Student: The target is a Spo0E family sporulation regulatory protein-aspartic acid phosphatase from Bacillus sp. AFS073361.

Target sequence: MDLLYIYIKENVKKRQSREMQVVKMKRYNRHLLELEIEVIRSQLIKTASEKGISHPDVLSLSQLLDSRIIALQKSDSPTV

Starting antibody Fv, numbered sequentially along each chain: VH: QVQLQESGAELMKPGASVKLSCKTSGYTFTEYDIEWLKQRPGHGLEWVGEINPKNGDTKYNEKFKGRATFTADTSSNMAYMQLSSLTTEDSAIYYCARGDEDNPLTFAYWGQGTSVTVSS VL: DIVMTQSPSSLSVSAGEKVTLSCKSSQSLIDEDYGVNLLAWYQQKPGQAPKLLIYGASFRYSGVPDRFTGSGSGTDFTLTISSVQAEDLAVYYCQNVNIPPTTFGAGTKLELK

Computed backbone of the complex, before any changes:
């Protein structure tokens, strides 16, 4: 049996397993950000309803929401 | 429903080896890693490592490397951990666990634990 | 390895009180790409396996009562129980999910007076 063939085959399997793990973690982290965005959006609507759209807390939540949406868009872009 | 059922308590002597089992049901065994954890009284939880049942890949916490061995039998949906060269510091409850459907390291499903006691 | 430091080590309170448990990590648990906090909280009742309470620092796992709230970011995290119930007697653990190997704090034991 060719030891080089066995070595190459085992290292290909290890690389594929690592790549699958990275994809799973990226998918999970993306899902967490989506949940965070929905929570912030709900808090923004509630705070605007209770305190008025000109309240400083509404501005802070709106800025936070924008930053998290931008982070989602940047991270969804393919990397070279 | 996802279930993990572990083997019964073990009384061991120093220097021996023990093999613990984790029987899974209620899900596709090959789709999720099996995690192993150790809990000593007063020391909390330690991650021992994991096995991917689909391809047999393993990762071990450095503290257990060379003494812990994970195997999986896909025909019986069983995962195993063997721990060799036992010392009294290995006396603990050992858990098998599985990650949440979306995250393998957020442990949503646990076995009931297996007590291992190592004494002279 | 990331050190997870929980405080206090134990806590005794009356039913209905608000409690706050602290968890600090030796490094930031924020994922660099998505900016999310990869921290989990577990509850372990006497004689039972741990149960997942909180994931992503602040999201309640399925079936977890609303009185449990996770908060914090980076290195400083808090689990708050707004009105402690008798069934909340347990040890609470935080977990680093972000930086391998996954590590846990030593736990906070919650007792009821």
């Amino acid at each position: 049996m060719d030891l080089l063939y066995i070595y190459i085959k085992e290292n290909v399997k290890k690389r594929q397993s690592r790549e699958m793990q990275v994809v799973k973690m990226k998918r999970y982290n993306r899902h967490l950000l989506e949940l965070e965005i929905e929570v912030i959006r709900s808090q923004l609507i509630k705070t605007a309803s209770e305190k008025g759209i000109s309240h400083p807390d509404v501005l802070s939540l709106s800025q936070l929401l924008d930053s998290r949406i931008i982070a989602l868009q940047k991270s969804d872009s393919p990397t070279v | 429903q996802v279930q993990l059922q572990e083997s019964g308590a073990e009384l061991m002597k120093p220097g021996a080896s023990v093999k613990l089992s984790c029987k899974t049901s209620g899900y596709t065994f090959t789709e999720y890693d099996i995690e192993w954890l150790k809990q000593r009284p007063g020391h909390g939880l330690e991650w021992v490592g994991e096995i991917n049942p689909k391809n047999g890949d393993t990762k071990y916490n450095e503290k257990f490397k060379g003494r812990a061995t994970f195997t999986a039998d896909t025909s019986s949906n069983m995962a195993y951990m063997q721990l060799s060269s036992l010392t009294t510091e290995d006396s603990a409850i050992y858990y098998c666990a599985r990650g949440d459907e979306d995250n393998p390291l957020t442990f949503a499903y646990w076995g009931q634990g297996t007590s291992v006691t190592v004494s002279s | 390895d990331i050190v997870m430091t929980q405080s206090p080590s134990s806590l005794s309170v009356s039913a209905g009180e608000k409690v706050t448990l602290s968890c600090k990590s030796s490094q930031s648990l924020i994922d660099e790409d998505y900016g999310v906090n990869l921290l989990a909280w577990y509850q372990q009742k006497p004689g039972q396996a741990p149960k997942l309470l909180i994931y992503g620092a602040s999201f309640r796992y399925s079936g977890v009562p609303d009185r449990f709230t996770g908060s914090g970011s980076g290195t400083d995290f808090t689990l708050t129980i707004s009105s402690v119930q008798a069934e909340d007697l347990a040890v609470y653990y935080c977990q680093n999910v972000n930086i391998p190997p996954t590590t846990f704090g030593a736990g906070t034991k919650l007792e009821l007076k």

Tutor: Every structure and effect here is a computed prediction, without experimental confirmation.

Student: For the first step, identify the impact of VH p.Asp33Ile + VL p.Leu38Asp + VL p.Phe59Tyr on predicted binding strength.

Tutor: Predicted strength decreases sharply. Originally, VL Leu38 rests against target Tyr28 and Asn29, VL Phe59 covers target Leu32, Leu35 and Glu36, and VH Asp33 grazes target Gln21. The variant cannot be placed reliably. Replacing a packed leucine with a charge may be costly, but no substitution is isolated.

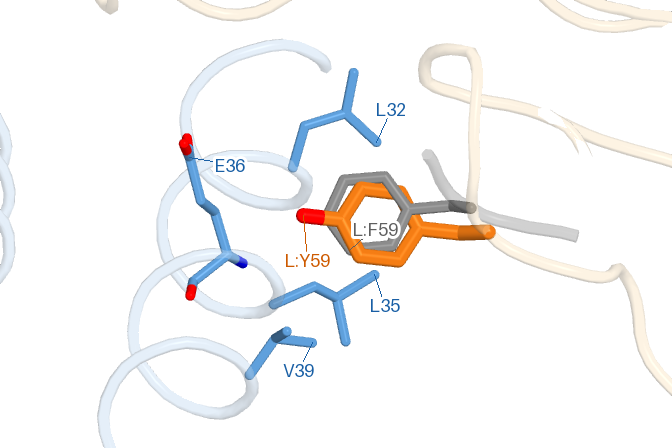
VL p.Phe59Tyr beside target Leu32, Leu35, Glu36 and Val39, with the old side chain gray, the new orange and target residues blue. In every panel, a dashed line is a polar contact in that particular model; the text goes by what most predictions agree on, which may be fewer bonds.

Student: Is predicted binding lower or higher after VL p.Asp31Gln?

Tutor: Lower, so the starting design stays. In CDR-L1, Asp31 hydrogen-bonds to target Asn29. Glutamine, longer and neutral, may fit that partner poorly, though the variant's pose is uncertain.

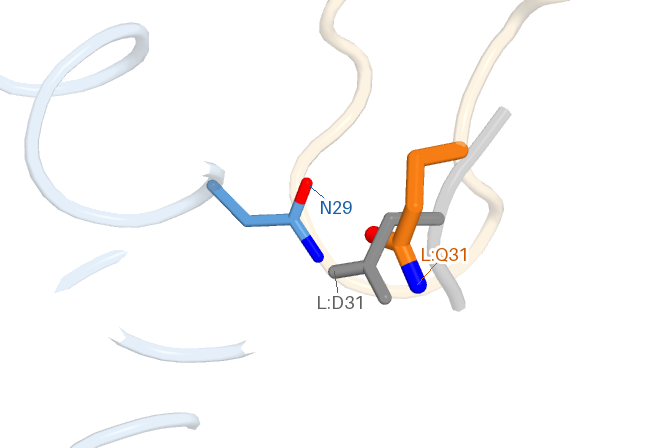
VL p.Asp31Gln beside target Asn29.

Student: Can you tell me whether VL p.Tyr55Leu damages the interface?

Tutor: Yes, binding is predicted to suffer. This framework tyrosine lies against target Tyr28, Leu32 and Leu35, while leucine reaches only Leu32, suggesting the broad ring covers this patch better. VH gains salt bridges to target Lys24 but loses hydrogen bonds to target Ser17 and Tyr28.

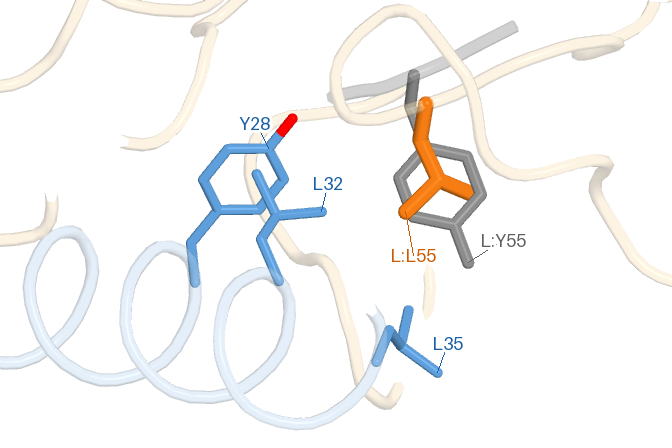
VL p.Tyr55Leu beside target Tyr28, Leu32 and Leu35.

Student: Would VL p.Asp31Trp be considered affinity-maturing?

Tutor: No, it greatly erodes predicted affinity, leaving no dependable pose. Together with the glutamine result, this suggests that target Asn29 suits a short hydrogen-bond acceptor here.

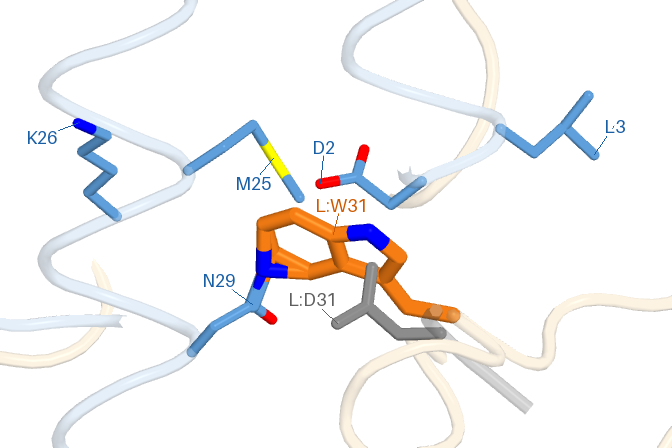
VL p.Asp31Trp beside target Met25, Lys26 and Asn29.

Student: What impact does VH p.Asp33Thr + VH p.Glu50Thr + VH p.Pro104Met have?

Tutor: Predicted binding strength decreases greatly. The two original acids only brush target Gln21, as the proline does target Met25. With the variant's placement unresolved, these light contacts do not explain the loss.

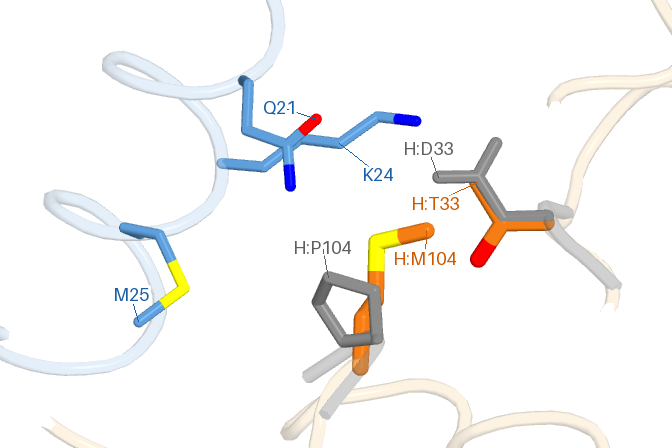
VH p.Pro104Met + VH p.Asp33Thr, overlaid on the earlier pose, near target Gln21, Lys24 and Met25.

Student: Is binding lower or higher after VL p.Tyr34Met?

Tutor: Lower, by prediction. Tyr34 of CDR-L1 nestles among target Lys26, Asn29, Arg30, Leu33, Leu72 and Ser75, with a backbone hydrogen bond to target Arg68. Methionine yields no trustworthy pose; its flexible chain probably fills that space less well than a ring.

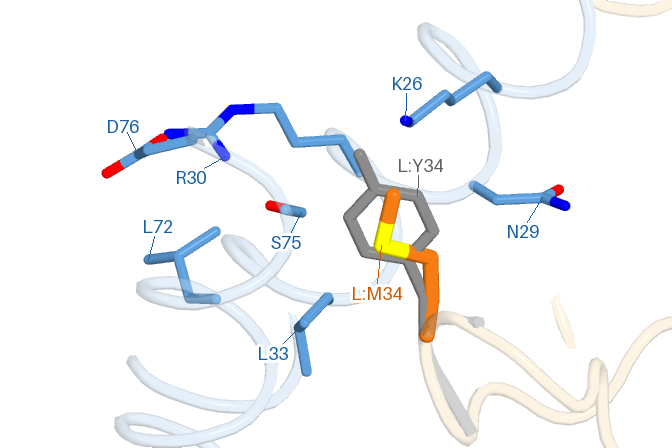
VL p.Tyr34Met among target Lys26, Asn29, Arg30, Leu33, Leu72 and Ser75.

Student: Does VL p.Phe59Ala damage the interface?

Tutor: Yes, predicted binding suffers badly, and the pose becomes uncertain. Alanine is presumably too small to cover target Leu32 and Leu35 as this CDR-L2 phenylalanine does.

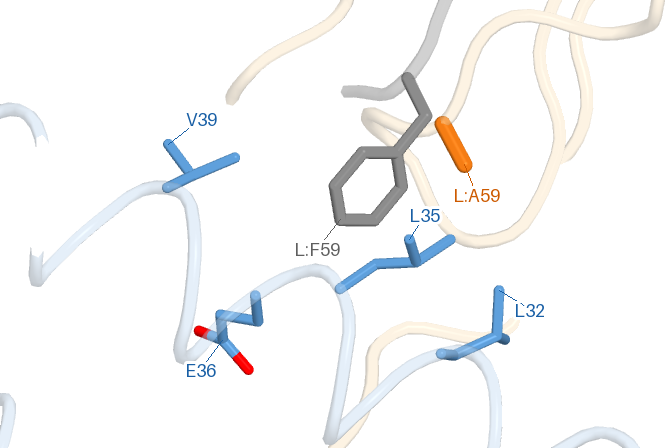
VL p.Phe59Ala beside target Leu32, Leu35, Glu36 and Val39.

Student: Would VL p.Tyr34Asp mature affinity?

Tutor: No, predicted affinity erodes severely, with no reliable placement. Aspartate removes the ring and would put a charge near target Leu33 and Leu72, perhaps explaining why it fares worse than methionine.

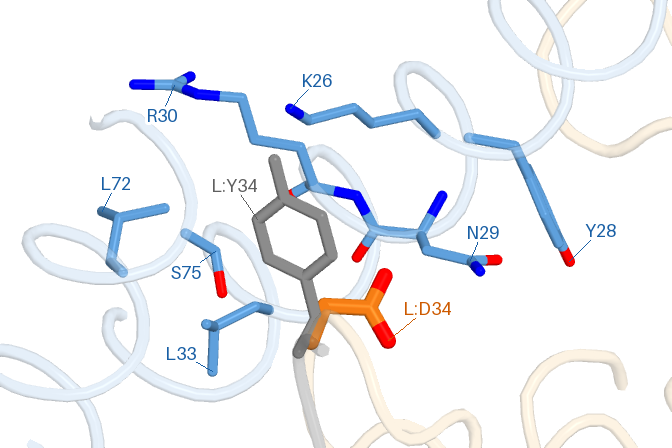
VL p.Tyr34Asp, overlaid on the earlier pose, near target Asn29, Arg30, Leu33 and Leu72.

Student: Identify the impact of VL p.Gly56Arg.

Tutor: Predicted binding strength drops steeply, so the starting design remains the best design so far. This CDR-L2 glycine just skims target Tyr28 and Leu32. There may be no room for a long, charged side chain, although no credible pose confirms this.

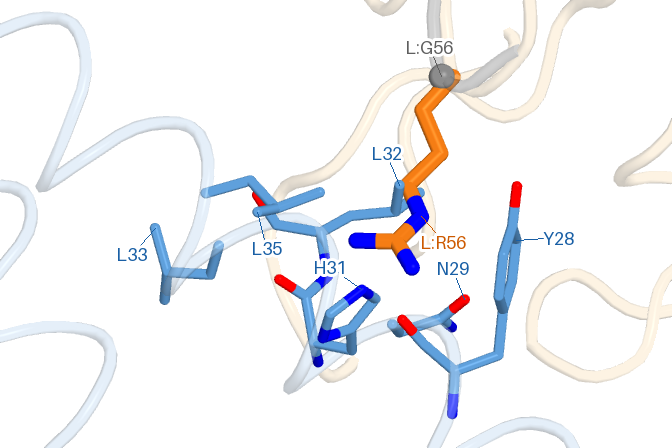
VL p.Gly56Arg, overlaid on the earlier pose, near target Tyr28, His31, Leu32 and Leu35.

Student: Is binding lower or higher after VH p.Asp100Trp?

Tutor: Predicted binding is higher, and the substitution is carried forward. The CDR-H3 aspartate has no steady partner, whereas tryptophan leans on target Tyr28, plausibly a favorable aromatic pairing. VH Asp102 also gains a salt bridge to target Arg27, although target Tyr28 loses its hydrogen bond with VH Asn103 and its packing with VL Leu38.

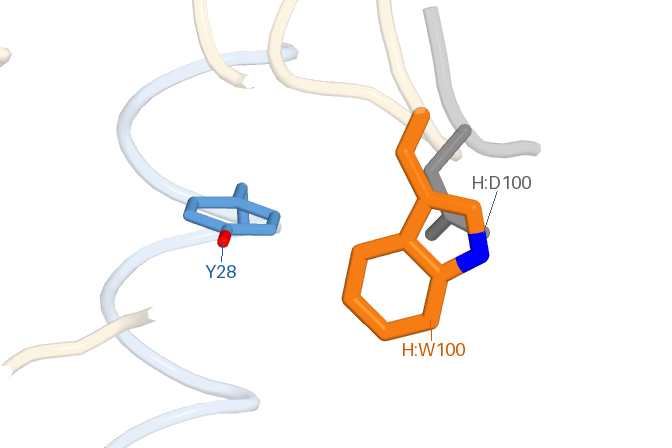
VH p.Asp100Trp beside target Tyr28.

Student: Can you tell me whether VH p.Gly56Asn damages the interface?

Tutor: No, it is predicted to benefit binding and is kept. The CDR-H2 glycine makes no lasting contact, and asparagine only grazes target Lys14. VH Thr58 gains a backbone hydrogen bond to target Arg18, so the benefit may come from how the loop settles.

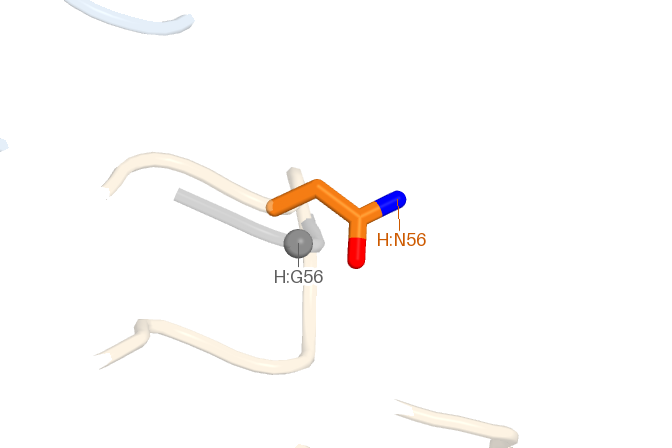
VH p.Gly56Asn, with no target residue close enough to draw.

Student: Would VH p.Asp33Lys count as affinity-maturing?

Tutor: No, predicted affinity falls far below that of the best design so far. Neither residue at this CDR-H1 position steadily touches the target. The bond between VH Thr58 and target Arg18 disappears, but the contacts otherwise explain little.

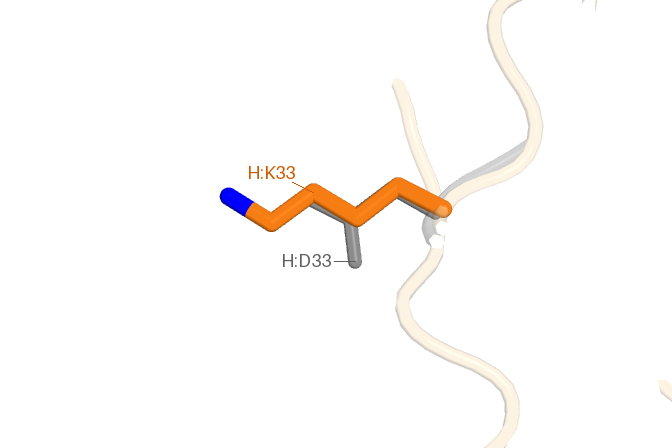
VH p.Asp33Lys, with the old binder overlaid on the new pose and no target residue close enough to draw.

Student: What is the impact of VL p.Val36Thr?

Tutor: Predicted binding strength decreases, so valine stays. It sits in CDR-L1 against target Asn29, Leu32 and Leu33. Threonine keeps the leucine contacts and hydrogen-bonds to that asparagine, but VL Tyr34 loses target Leu33 and Leu72, and VH Thr58 loses its backbone bond. A hydroxyl may unsettle this largely nonpolar patch.

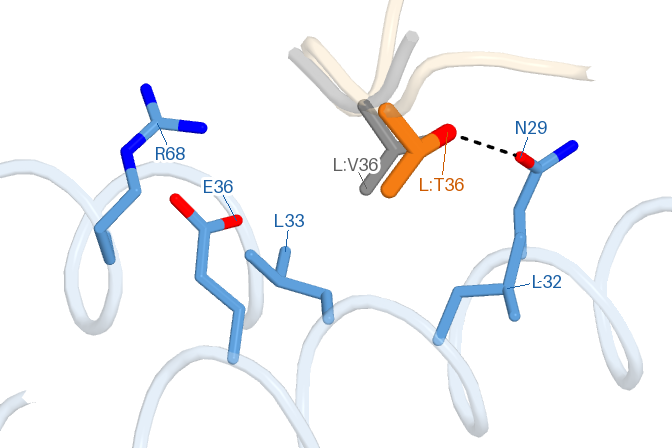
VL p.Val36Thr beside target Asn29, Leu32 and Leu33.

Student: Is binding lower or higher after VH p.Asp33Lys + VH p.Asn55Val + VH p.Ala108Ile?

Tutor: Higher in the prediction, making this the best design so far. In CDR-H2, Val55 settles against target Lys13, Lys14 and Ser17, which asparagine merely brushes; the lysines' hydrocarbon stems may suit valine. VH Lys33 grazes target Gln21, VH position 108 still lacks steady contact, and VH Glu101 gains a salt bridge to target Lys24. No single substitution earns the credit, and the lysine's poor showing alone suggests that context matters.

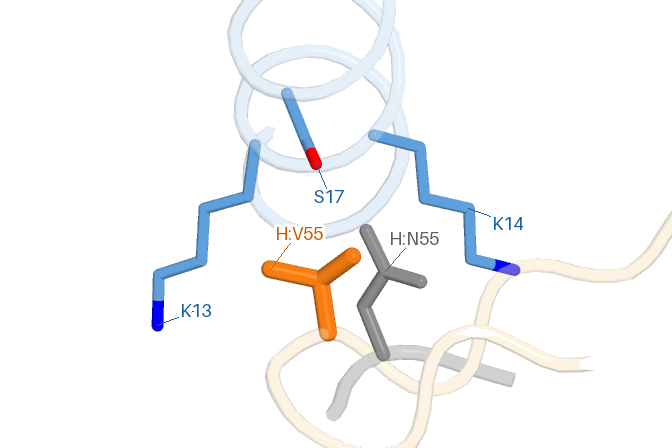
VH p.Asn55Val beside target Lys13, Lys14 and Ser17.

Student: Does VH p.Asp57Phe + VH p.Asp102Glu + VL p.Gly35Met damage the interface?

Tutor: Yes, predicted binding suffers greatly, so none is kept. VH Phe57 lies against target Lys13, Lys14 and Ser17 but forfeits aspartate's salt bridge to target Arg18. VH Glu102 trades packing against target Tyr28 for a backbone hydrogen bond to target Gln21, while VL Met35 retains the backbone bond to target Arg68. The lost bridge is a plausible cause, but is not isolated.

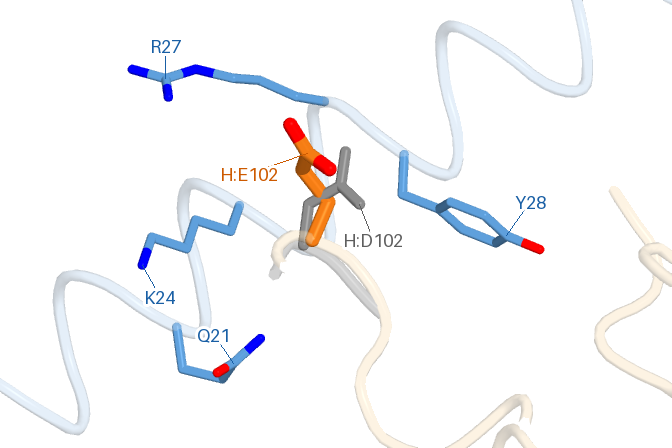
VH p.Asp102Glu beside target Gln21, Lys24, Arg27 and Tyr28.

Student: Would VL p.Tyr34Arg be considered affinity-maturing?

Tutor: No, it sharply erodes predicted affinity and leaves the pose unresolved. The tyrosine now also hydrogen-bonds to target Asp76. Arginine could in principle pair with that acid, but probably sits poorly beside target Arg30, Leu33 and Leu72.

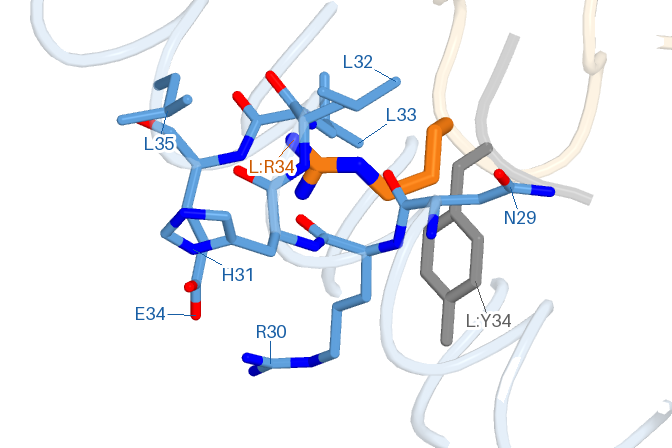
VL p.Tyr34Arg, overlaid on the earlier pose, near target Asn29, Arg30, Leu32 and Leu33.

Student: Identify the impact of VL p.Phe59Ile.

Tutor: Predicted binding strength is essentially unaffected, and phenylalanine stays. Isoleucine drops the contact with target Glu36 but still covers target Leu32 and Leu35. Given the alanine result, nonpolar bulk seems to matter more than aromaticity.

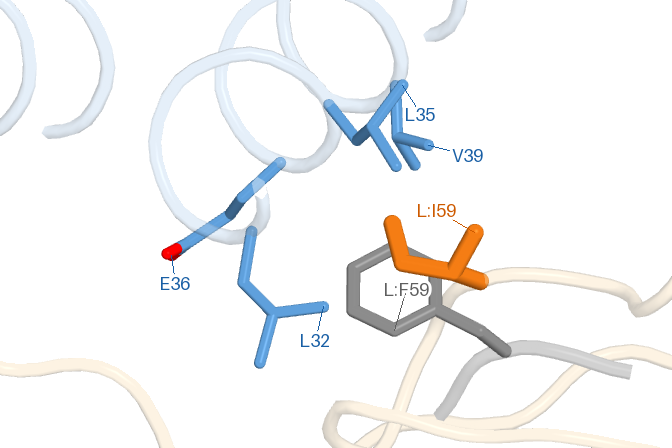
VL p.Phe59Ile beside target Leu32, Leu35, Glu36 and Val39.

Student: Is binding lower or higher after VL p.Val36Phe?

Tutor: Predicted binding is far lower, and no convincing pose emerges. The ring probably overfills the space valine occupies against target Asn29, Leu32 and Leu33.

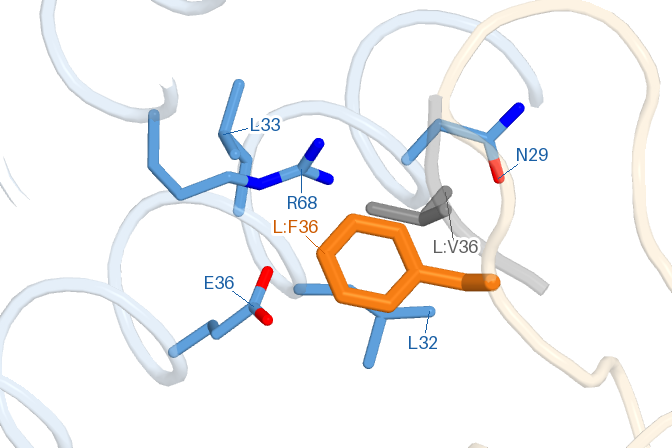
VL p.Val36Phe beside target Asn29, Leu32, Leu33, Glu36 and Arg68.

Student: Which design is best overall?

Tutor: The one carrying VH p.Asp33Lys + VH p.Asn55Val + VH p.Gly56Asn + VH p.Asp100Trp + VH p.Ala108Ile, with VL unchanged. It is predicted to bind far better than the start, with a confidently modelled interface.

Final sequence: VH: QVQLQESGAELMKPGASVKLSCKTSGYTFTEYKIEWLKQRPGHGLEWVGEINPKVNDTKYNEKFKGRATFTADTSSNMAYMQLSSLTTEDSAIYYCARGWEDNPLTFIYWGQGTSVTVSS VL: DIVMTQSPSSLSVSAGEKVTLSCKSSQSLIDEDYGVNLLAWYQQKPGQAPKLLIYGASFRYSGVPDRFTGSGSGTDFTLTISSVQAEDLAVYYCQNVNIPPTTFGAGTKLELK

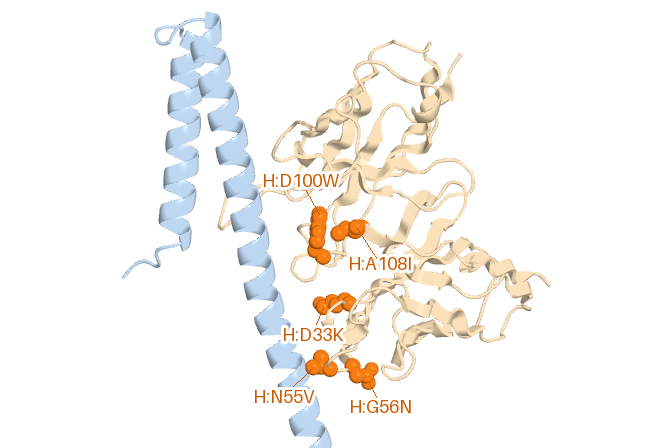
The final complex, with the target pale blue, the binder pale orange and side chains differing from the start as orange spheres.

Student: What does this target want from a binder?

Tutor: Along the target helix from Tyr28 to Glu36, the predictions favor closely fitted VL side chains: a short acceptor at 31, tyrosine at 34 and 55, compact nonpolar valine at 36, and a sizeable hydrophobe at 59. In VH, they favor tryptophan at 100 against target Tyr28 and asparagine at 56. The preferred design also sets VH Val55 against target Lys13 and Lys14, and pairs VH Asp57 and Glu101 with target Arg18 and Lys24 respectively, though these contributions are not isolated.

The predictions disfavor enlarging VL Asp31 or Gly56, shrinking VL Phe59 to alanine, replacing VL Tyr34 with a charged or flexible chain, and adding bulk or polarity at VL Val36, even for an extra hydrogen bond.